Side-chain edits in a minibinder against glutaredoxin

The starting design is a helical minibinder of 90 residues, modelled against a glutaredoxin from Gammaproteobacteria. All structures and effects on binding described here come from computational prediction, not from experiment.

Target sequence: MIVKIYSTAICPYCERAKMLLEKRNIKYTEFKIDEDVKLFEEMLALSNGRRSVPQIFIDDQHIGGYDDLVDFDLDGGLKSDE

Starting design: GPEEEVDLEELAGLSVEELAEFMENASEEQLARIAEAFGLPEDVREKLLSMSPAERREMVELEREDWEDMPGEERVSQLRLAIMIWVKAN

Folding the sequences together gives this model.
């Protein structure tokens, strides 16, 4: 699976999201939007207007924020392919 | 003055309307304390201090829809992000 997370440097829920993915042994690519306005604009477009972080995408599907990632995990969605 | 401390957690407890009013009416000292509390880069800090009251209110109003559904911990991070984005976009 391909996981993308939009984040900032000062973001406790971004850290929690990354910790959950790492606990599940899932790799992710981090896009830091507080350093690049173009990344913020990308996040806005892909998330249909969400201005908060984190925003998480799995295989181009918008999962949502940290709480949505937790729900996705509880439904068994974060299974690493071994 | 010294009695005008800025507590980021108190700001996070405000409604978006109250936050917008606070930012619109914030003194130079309060804005400087916000910049220090968030550790804003110097160029961002200078821009924040130079914003008009109307610009500061507008910046907060952009966050209205997300702010209401956000827990206070995320609101602190969101306010910092709003400042960073506004400055870099303008």
């Amino acid at each position: 699976m391909i996981v993308k997370i939009y984040s900032t440097a000062i973001c406790p829920y971004c850290e929690r999201a990354k910790m959950l993915l790492e606990k599940r042994n899932i790799k992710y690519t981090e896009f830091k939007i507080d350093e690049d306005v173009k990344l913020f604009e990308e996040m806005l477009a892909l998330s249909n207007g969400r201005r908060s972080v984190p925003q998480i995408f799995i295989d181009d599907q918008h999962i949502g924020g940290y709480d949505d990632l937790v729900d996705f995990d509880l439904d068994g969605g974060l299974k690493s392919d071994e | 003055g010294p009695e005008e401390e800025v507590d980021l957690e108190e700001l996070a407890g405000l409604s978006v309307e109250e936050l917008a009013e606070f930012m619109e009416n914030a003194s130079e000292e309060q804005l400087a304390r916000i910049a220090e509390a968030f550790g804003l880069p110097e160029d961002v800090r200078e821009k924040l201090l130079s914003m008009s009251p109307a610009e500061r209110r507008e910046m907060v109003e952009l966050e209205r829809e997300d702010w209401e559904d956000m827990p206070g911990e995320e609101r602190v991070s969101q306010l910092r992000l709003a400042i960073m984005i506004w400055v870099k976009a303008n």

Helix 5 of the binder gathers Leu62, Glu63 and Asp66 around Arg51, in a loop of the target. Helix 6 runs from target Pro12 and Tyr13, past Ile10, to the target's helical residues Ile33, Asp34, Val37 and Phe40. Each design below is made from the best one so far, called the current lead, and compared with it.

What does Ile85→Leu do in helix 6? Result: The predicted effect is negative. Ile85 rests against target Phe40, whereas the leucine design cannot be placed reliably on the target. The two side chains are the same size, so their branching may matter.

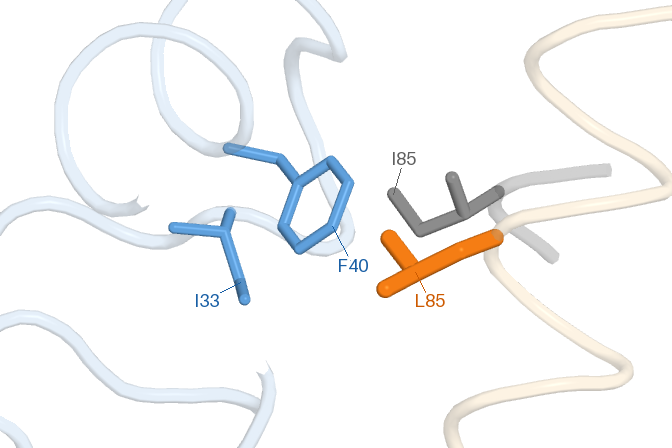
Ile85→Leu beside target Ile33 and Phe40, with the old side chain in gray, the new one in orange and target residues in blue. Dashes in these pictures mark polar contacts in a single prediction; only those that persist from model to model count as bonds in the text.

How does Arg80→Val, in the same helix, fare? Result: Predicted affinity is lower. Arginine lies against Ile10 in a target loop. Valine may be too short to do the same, though the modelled complex is too uncertain to show this.

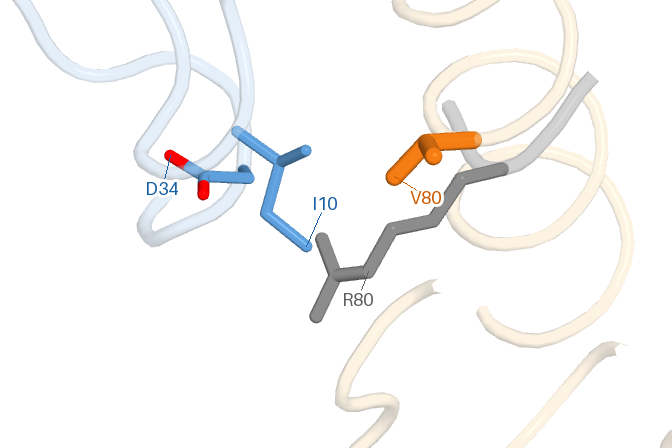
Arg80→Val beside target Ile10 and Asp34.

What follows from Asp66→Glu in helix 5? Result: This design is expected to be a much stronger binder and becomes the current lead. Aspartate touches target Arg51 and hydrogen-bonds to its backbone. Glutamate keeps that bond, meets target Arg50 in a salt bridge, and hydrogen-bonds to the side chain and backbone of target Ser52. Its extra methylene probably brings the carboxylate within reach of more of this positively charged loop.

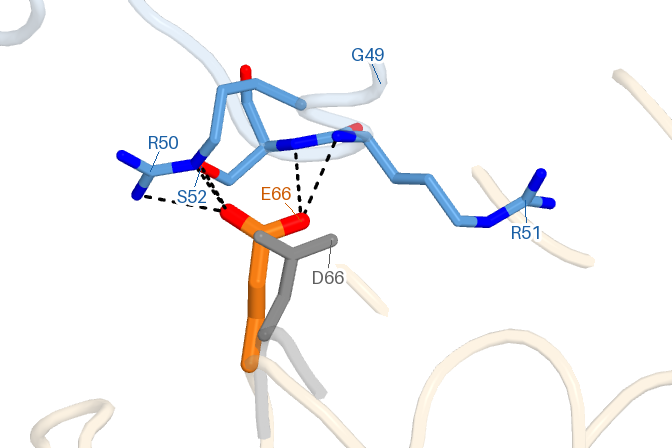
Asp66→Glu with target Gly49, Arg50, Arg51 and Ser52.

What about Leu62→Phe, a turn earlier? Result: The edit is expected to reduce affinity greatly. Leu62 leans on target Arg51 and hydrogen-bonds to it through the binder's backbone. No dependable arrangement emerges with phenylalanine, whose rigid ring may be too bulky here.

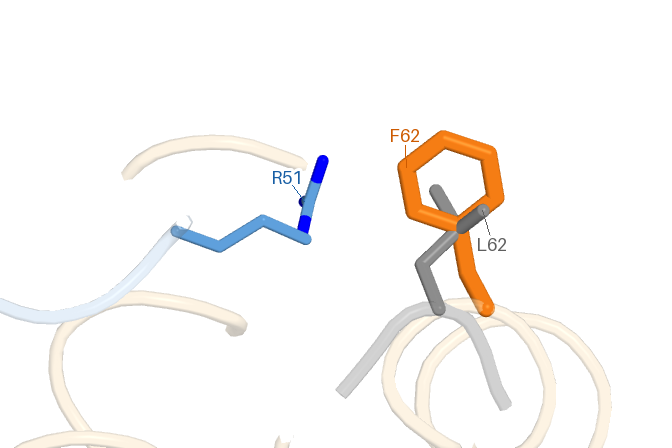
Leu62→Phe beside target Arg51.

How does Arg80→Lys compare? Result: Predicted affinity is far lower. In the current lead, Arg80 touches target Ile10 and also forms a salt bridge with target Asp34. The lysine design has no trustworthy placement to inspect, but the outcome suggests that positive charge alone is not enough.

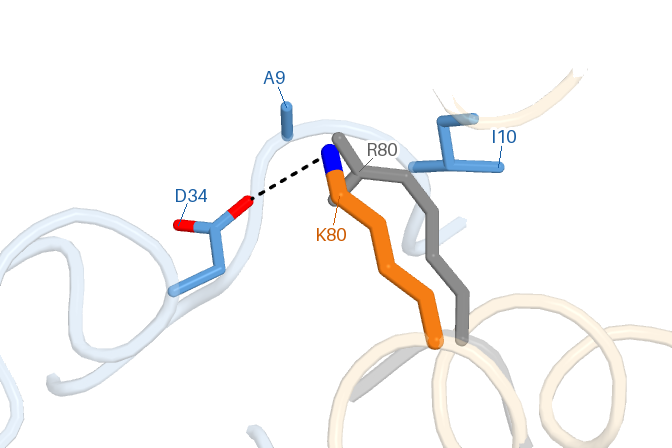
Arg80→Lys with target Ala9, Ile10 and Asp34.

What happens with Glu74→Gln in helix 6? Result: The predicted effect is positive, and the edit is carried forward. Glutamate sits against target Tyr13, while glutamine makes a hydrogen bond to the backbone of target Val53. An amide can donate hydrogen bonds as well as accept them, which may explain the gain even though binder Ser77 loses its bond to the backbone of target Ile10.

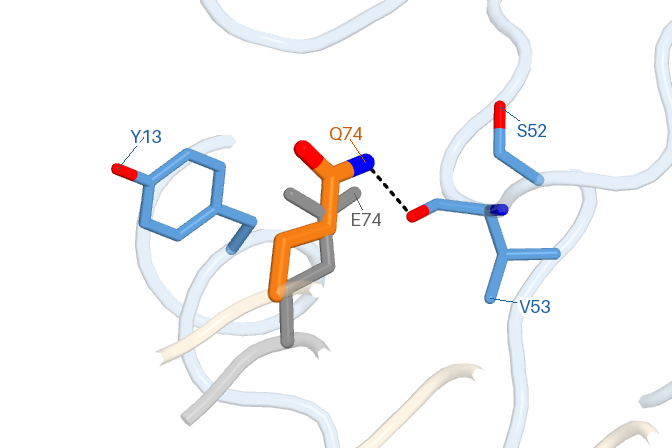
Glu74→Gln with target Tyr13, Ser52 and Val53.

What does Ala89→Ile do at the end of helix 6? Result: Predicted affinity is about the same, so alanine stays. Alanine only grazes target Val37, and isoleucine reaches target Phe40. The added nonpolar contact brings no evident benefit.

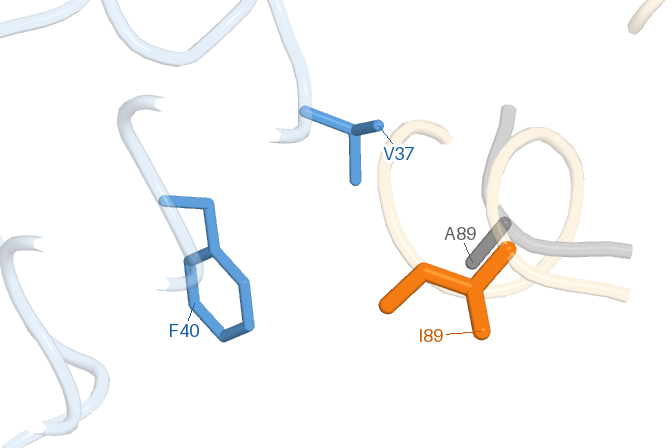
Ala89→Ile beside target Val37 and Phe40.

How does the neighbouring Lys88→Trp fare? Result: The design is expected to be a weaker binder. Lysine just brushes target Asp34 and Val37, whereas tryptophan lies against both and against target Ile33. This broader contact does not explain the outcome.

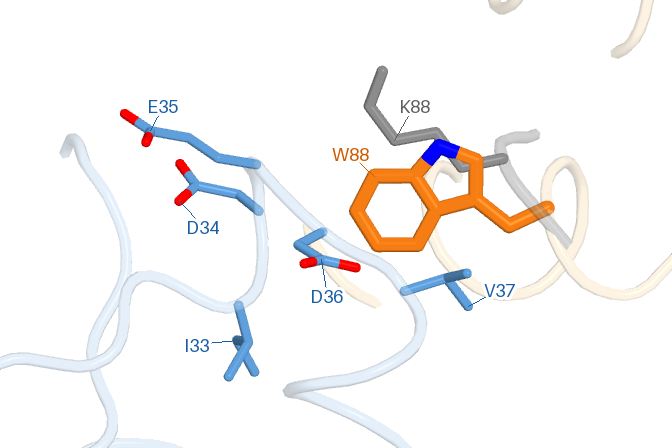
Lys88→Trp with the target stretch from Ile33 to Val37.

And Ala89→Leu? Result: The predicted effect is roughly neutral, and the current lead stands. Leucine replaces alanine's faint touch with contact to target Val37 and Phe40, and binder Lys88 settles against that valine too. Again, more contact at this end of the helix seems to count for little.

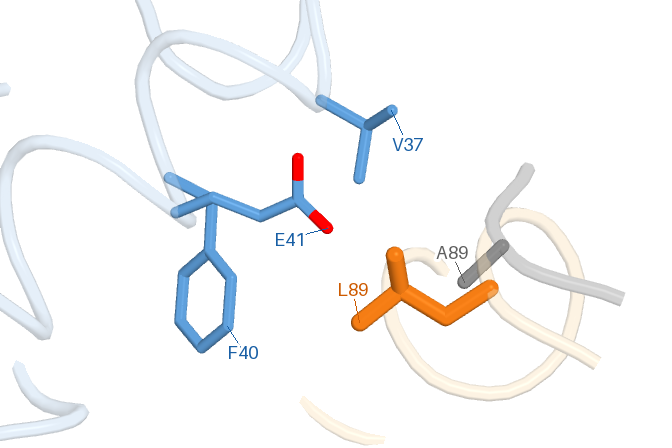
Ala89→Leu with target Val37, Phe40 and Glu41.

What comes of Arg80→Leu? Result: The predicted effect is strongly negative. Leucine preserves the contact with target Ile10 but gives up the salt bridge to target Asp34. A purely nonpolar side chain appears to serve only part of this site.

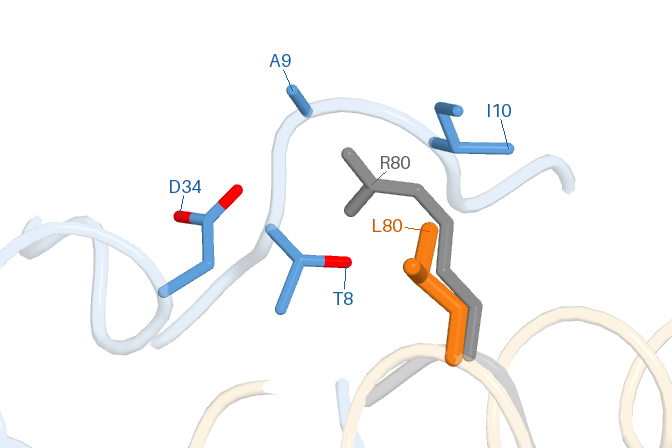
Arg80→Leu with target Thr8, Ala9, Ile10 and Asp34.

What comes of Arg80→Tyr? Result: The edit is expected to enhance affinity and joins the current lead. Tyrosine trades the salt bridge with target Asp34 for a hydrogen bond, and lies across target Thr8, Ile10 and Asp34. A ring tipped with a hydroxyl plausibly suits this partly nonpolar, partly acidic patch. Binder Phe38 now meets target Ile10, and binder Ser77 regains its bond there. Binder Glu66 gains contact with target Arg51 but loses its bond to the backbone of target Ser52.

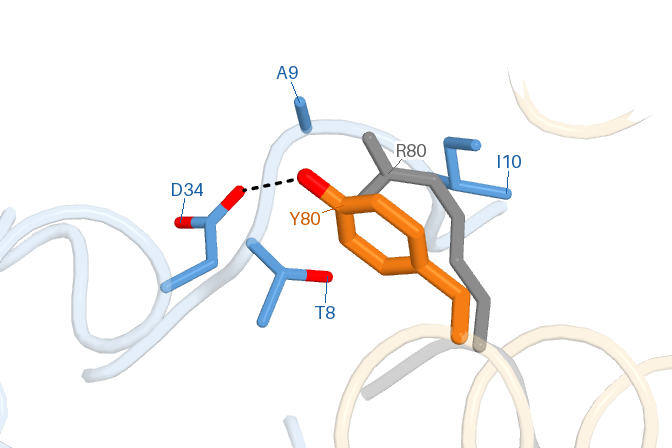
Arg80→Tyr with target Thr8, Ala9, Ile10 and Asp34.

What does Glu63→Asp do in helix 5? Result: Predicted affinity is much lower. Glutamate lies along target Arg51 and forms a salt bridge with it. Aspartate has the same charge but makes no lasting contact, presumably for lack of reach. Binder Leu62 also loses its hydrogen bond to that arginine, and binder Leu81 parts from target Val53.

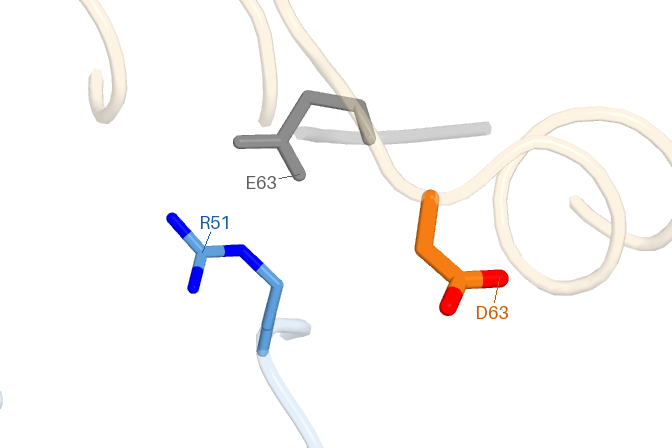
Glu63→Asp beside target Arg51.

How does Glu66→His compare? Result: A weaker binder is expected. Glutamate engages target Arg50, Arg51 and Ser52, while histidine, a mostly neutral ring, holds on to none of them. The disturbance seems to spread: binder Leu62 and Glu63 lose interactions with target Arg51, and binder Gln74 loses its bond to target Val53.

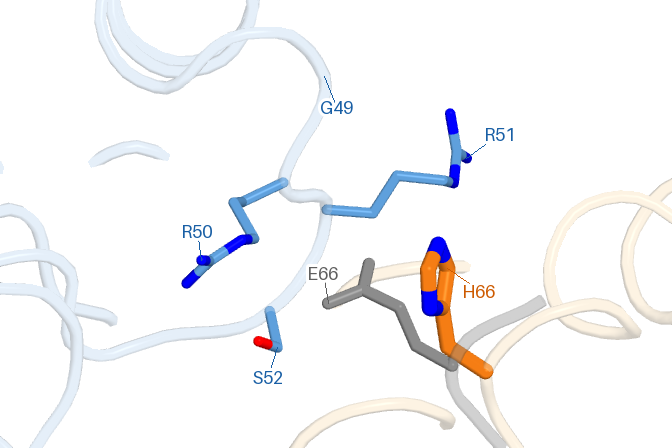
Glu66→His with target Gly49, Arg50, Arg51 and Ser52.

What happens with Glu63→Arg? Result: The edit is expected to reduce affinity sharply. The salt bridge gives way to a positive charge close to target Arg51, which probably repels it. Binder Leu62 and Glu66 lose their hydrogen bonds to that residue, and Glu66 no longer rests against target Arg50.

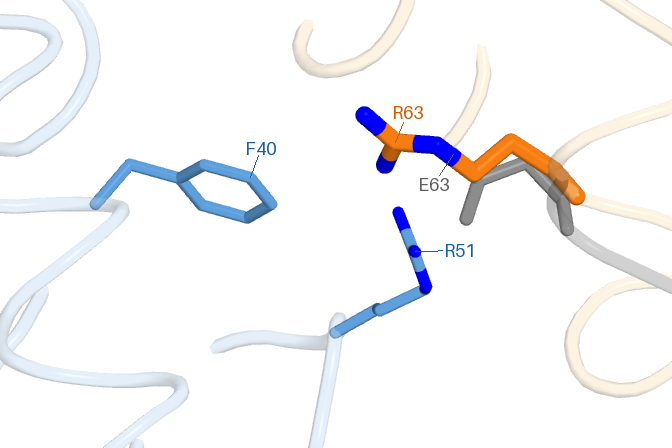
Glu63→Arg beside target Phe40 and Arg51.

What about Glu66→Leu? Result: The predicted effect is negative. Leucine still touches target Arg51 but cannot supply glutamate's salt bridge or hydrogen bonds, the likely reason for the drop. Binder Leu62 and Glu63 also lose interactions with that arginine, and binder Pro71 leaves target Tyr13.

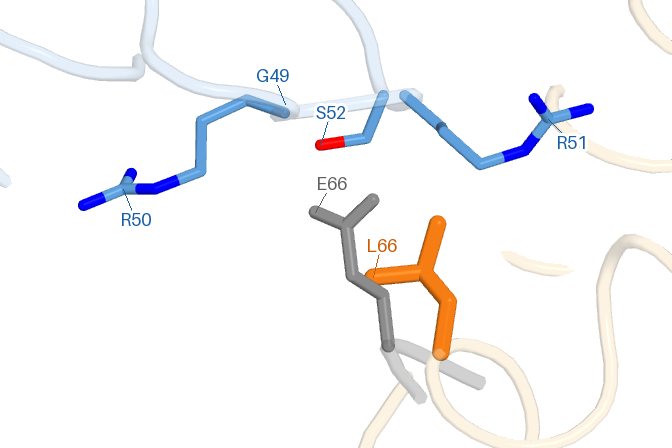
Glu66→Leu with target Gly49, Arg50, Arg51 and Ser52.

How does Glu66→Asp, a return to the starting residue, fare now? Result: Predicted affinity is lower. Aspartate keeps its hold on target Arg51 but misses target Arg50 and Ser52, and binder Ala89 slips away from target Val37. This supports the idea that length matters here alongside charge.

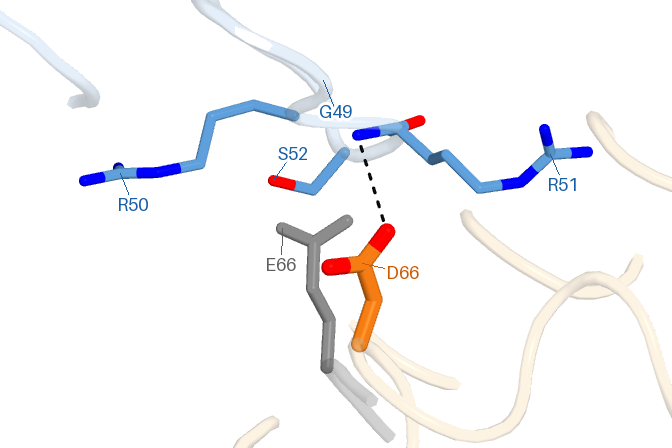
Glu66→Asp with target Gly49, Arg50, Arg51 and Ser52.

What follows from Glu63→Trp? Result: The design is expected to be a far weaker binder. Tryptophan touches target Phe40 and Arg51 but forfeits the salt bridge. Binder Glu66 pairs with that arginine instead, losing its hydrogen bonds to the loop and its snug fit against target Arg50. The new contacts, including binder Tyr80 with target Ala9, apparently fail to compensate.

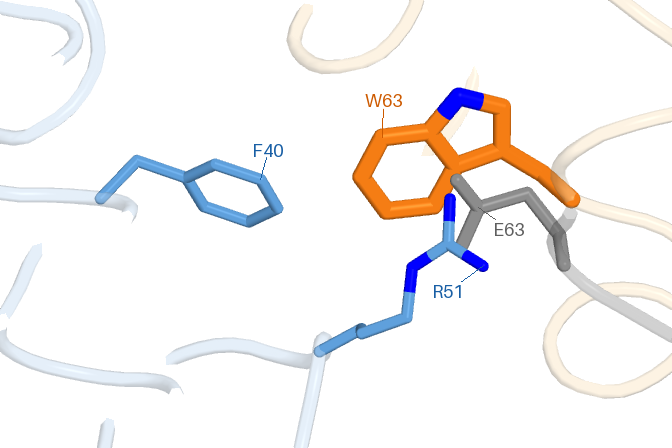
Glu63→Trp beside target Phe40 and Arg51.

What does Phe38→Lys do in helix 3? Result: The predicted effect is negative and large. Phenylalanine sits against target Ile10, which lysine hardly reaches, and binder Ala89 loses contact with target Val37. A flexible, charged side chain is probably a poor cover for the nonpolar isoleucine.

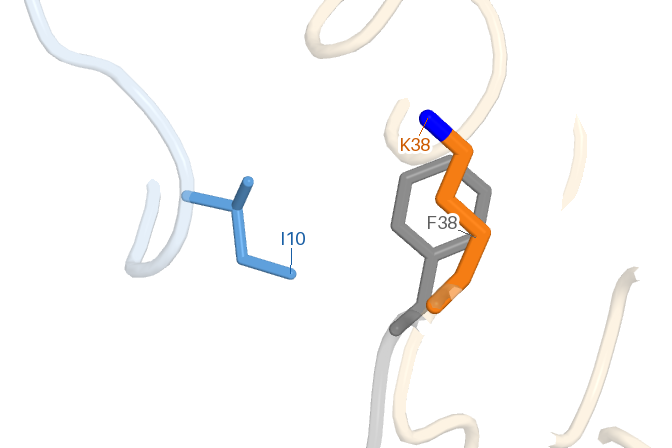
Phe38→Lys beside target Ile10.

How does Glu63→Ala compare? Result: The edit is expected to reduce affinity. Alanine loses the salt bridge to target Arg51 and makes no persistent contact, while binder Leu62 and Glu66 lose their hydrogen bonds to that arginine. Binder Glu65 forms a replacement salt bridge with it, which may be why the penalty is milder than for the other edits at position 63.

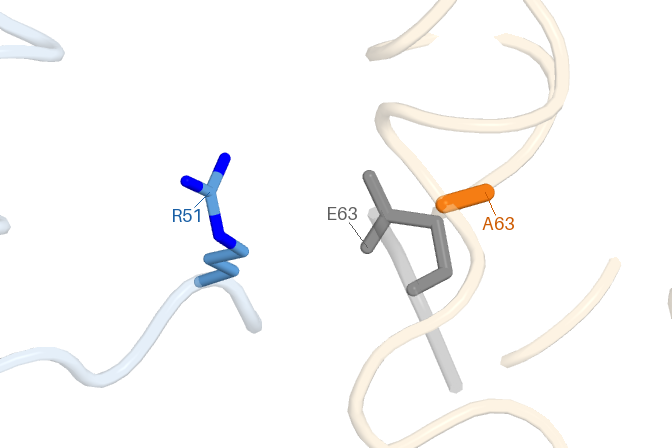
Glu63→Ala beside target Arg51.

The best design overall carries Asp66→Glu + Glu74→Gln + Arg80→Tyr. It is expected to be a much stronger binder than the starting design, and its interface is predicted with confidence.

Final design: GPEEEVDLEELAGLSVEELAEFMENASEEQLARIAEAFGLPEDVREKLLSMSPAERREMVELEREEWEDMPGEQRVSQLYLAIMIWVKAN

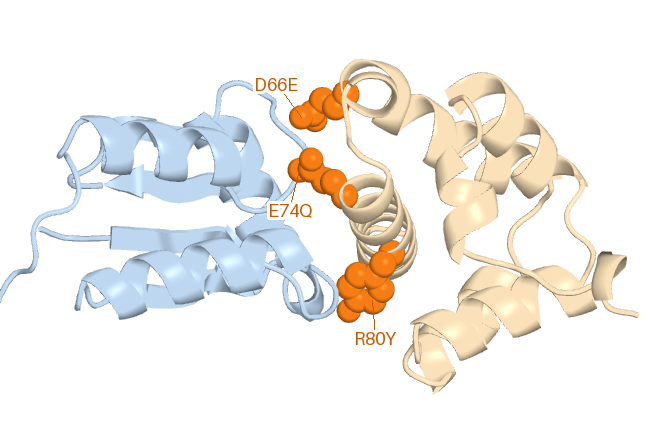
The final complex, with the target in pale blue, the binder in pale orange and the side chains that differ from the start as orange spheres.

At the target loop of Arg50, Arg51 and Ser52, the predictions favor glutamate at binder positions 63 and 66, apparently for its combination of negative charge and reach. Shorter, nonpolar or aromatic replacements fare worse at both, as does a positive charge at 63. Nearby, they prefer leucine to phenylalanine at 62, and glutamine at 74, where it can bond to the backbone of target Val53.

Around target Ile10 and Asp34, the predictions favor nonpolar cover together with a polar partner for the acid: phenylalanine at binder position 38 and tyrosine at 80, where arginine is next best. Lysine at either position, and valine or leucine at 80, are choices to avoid. Toward target Val37 and Phe40, they favor keeping binder Ile85 and give no reward for added bulk, which is neutral at 89 and, as tryptophan, costly at 88.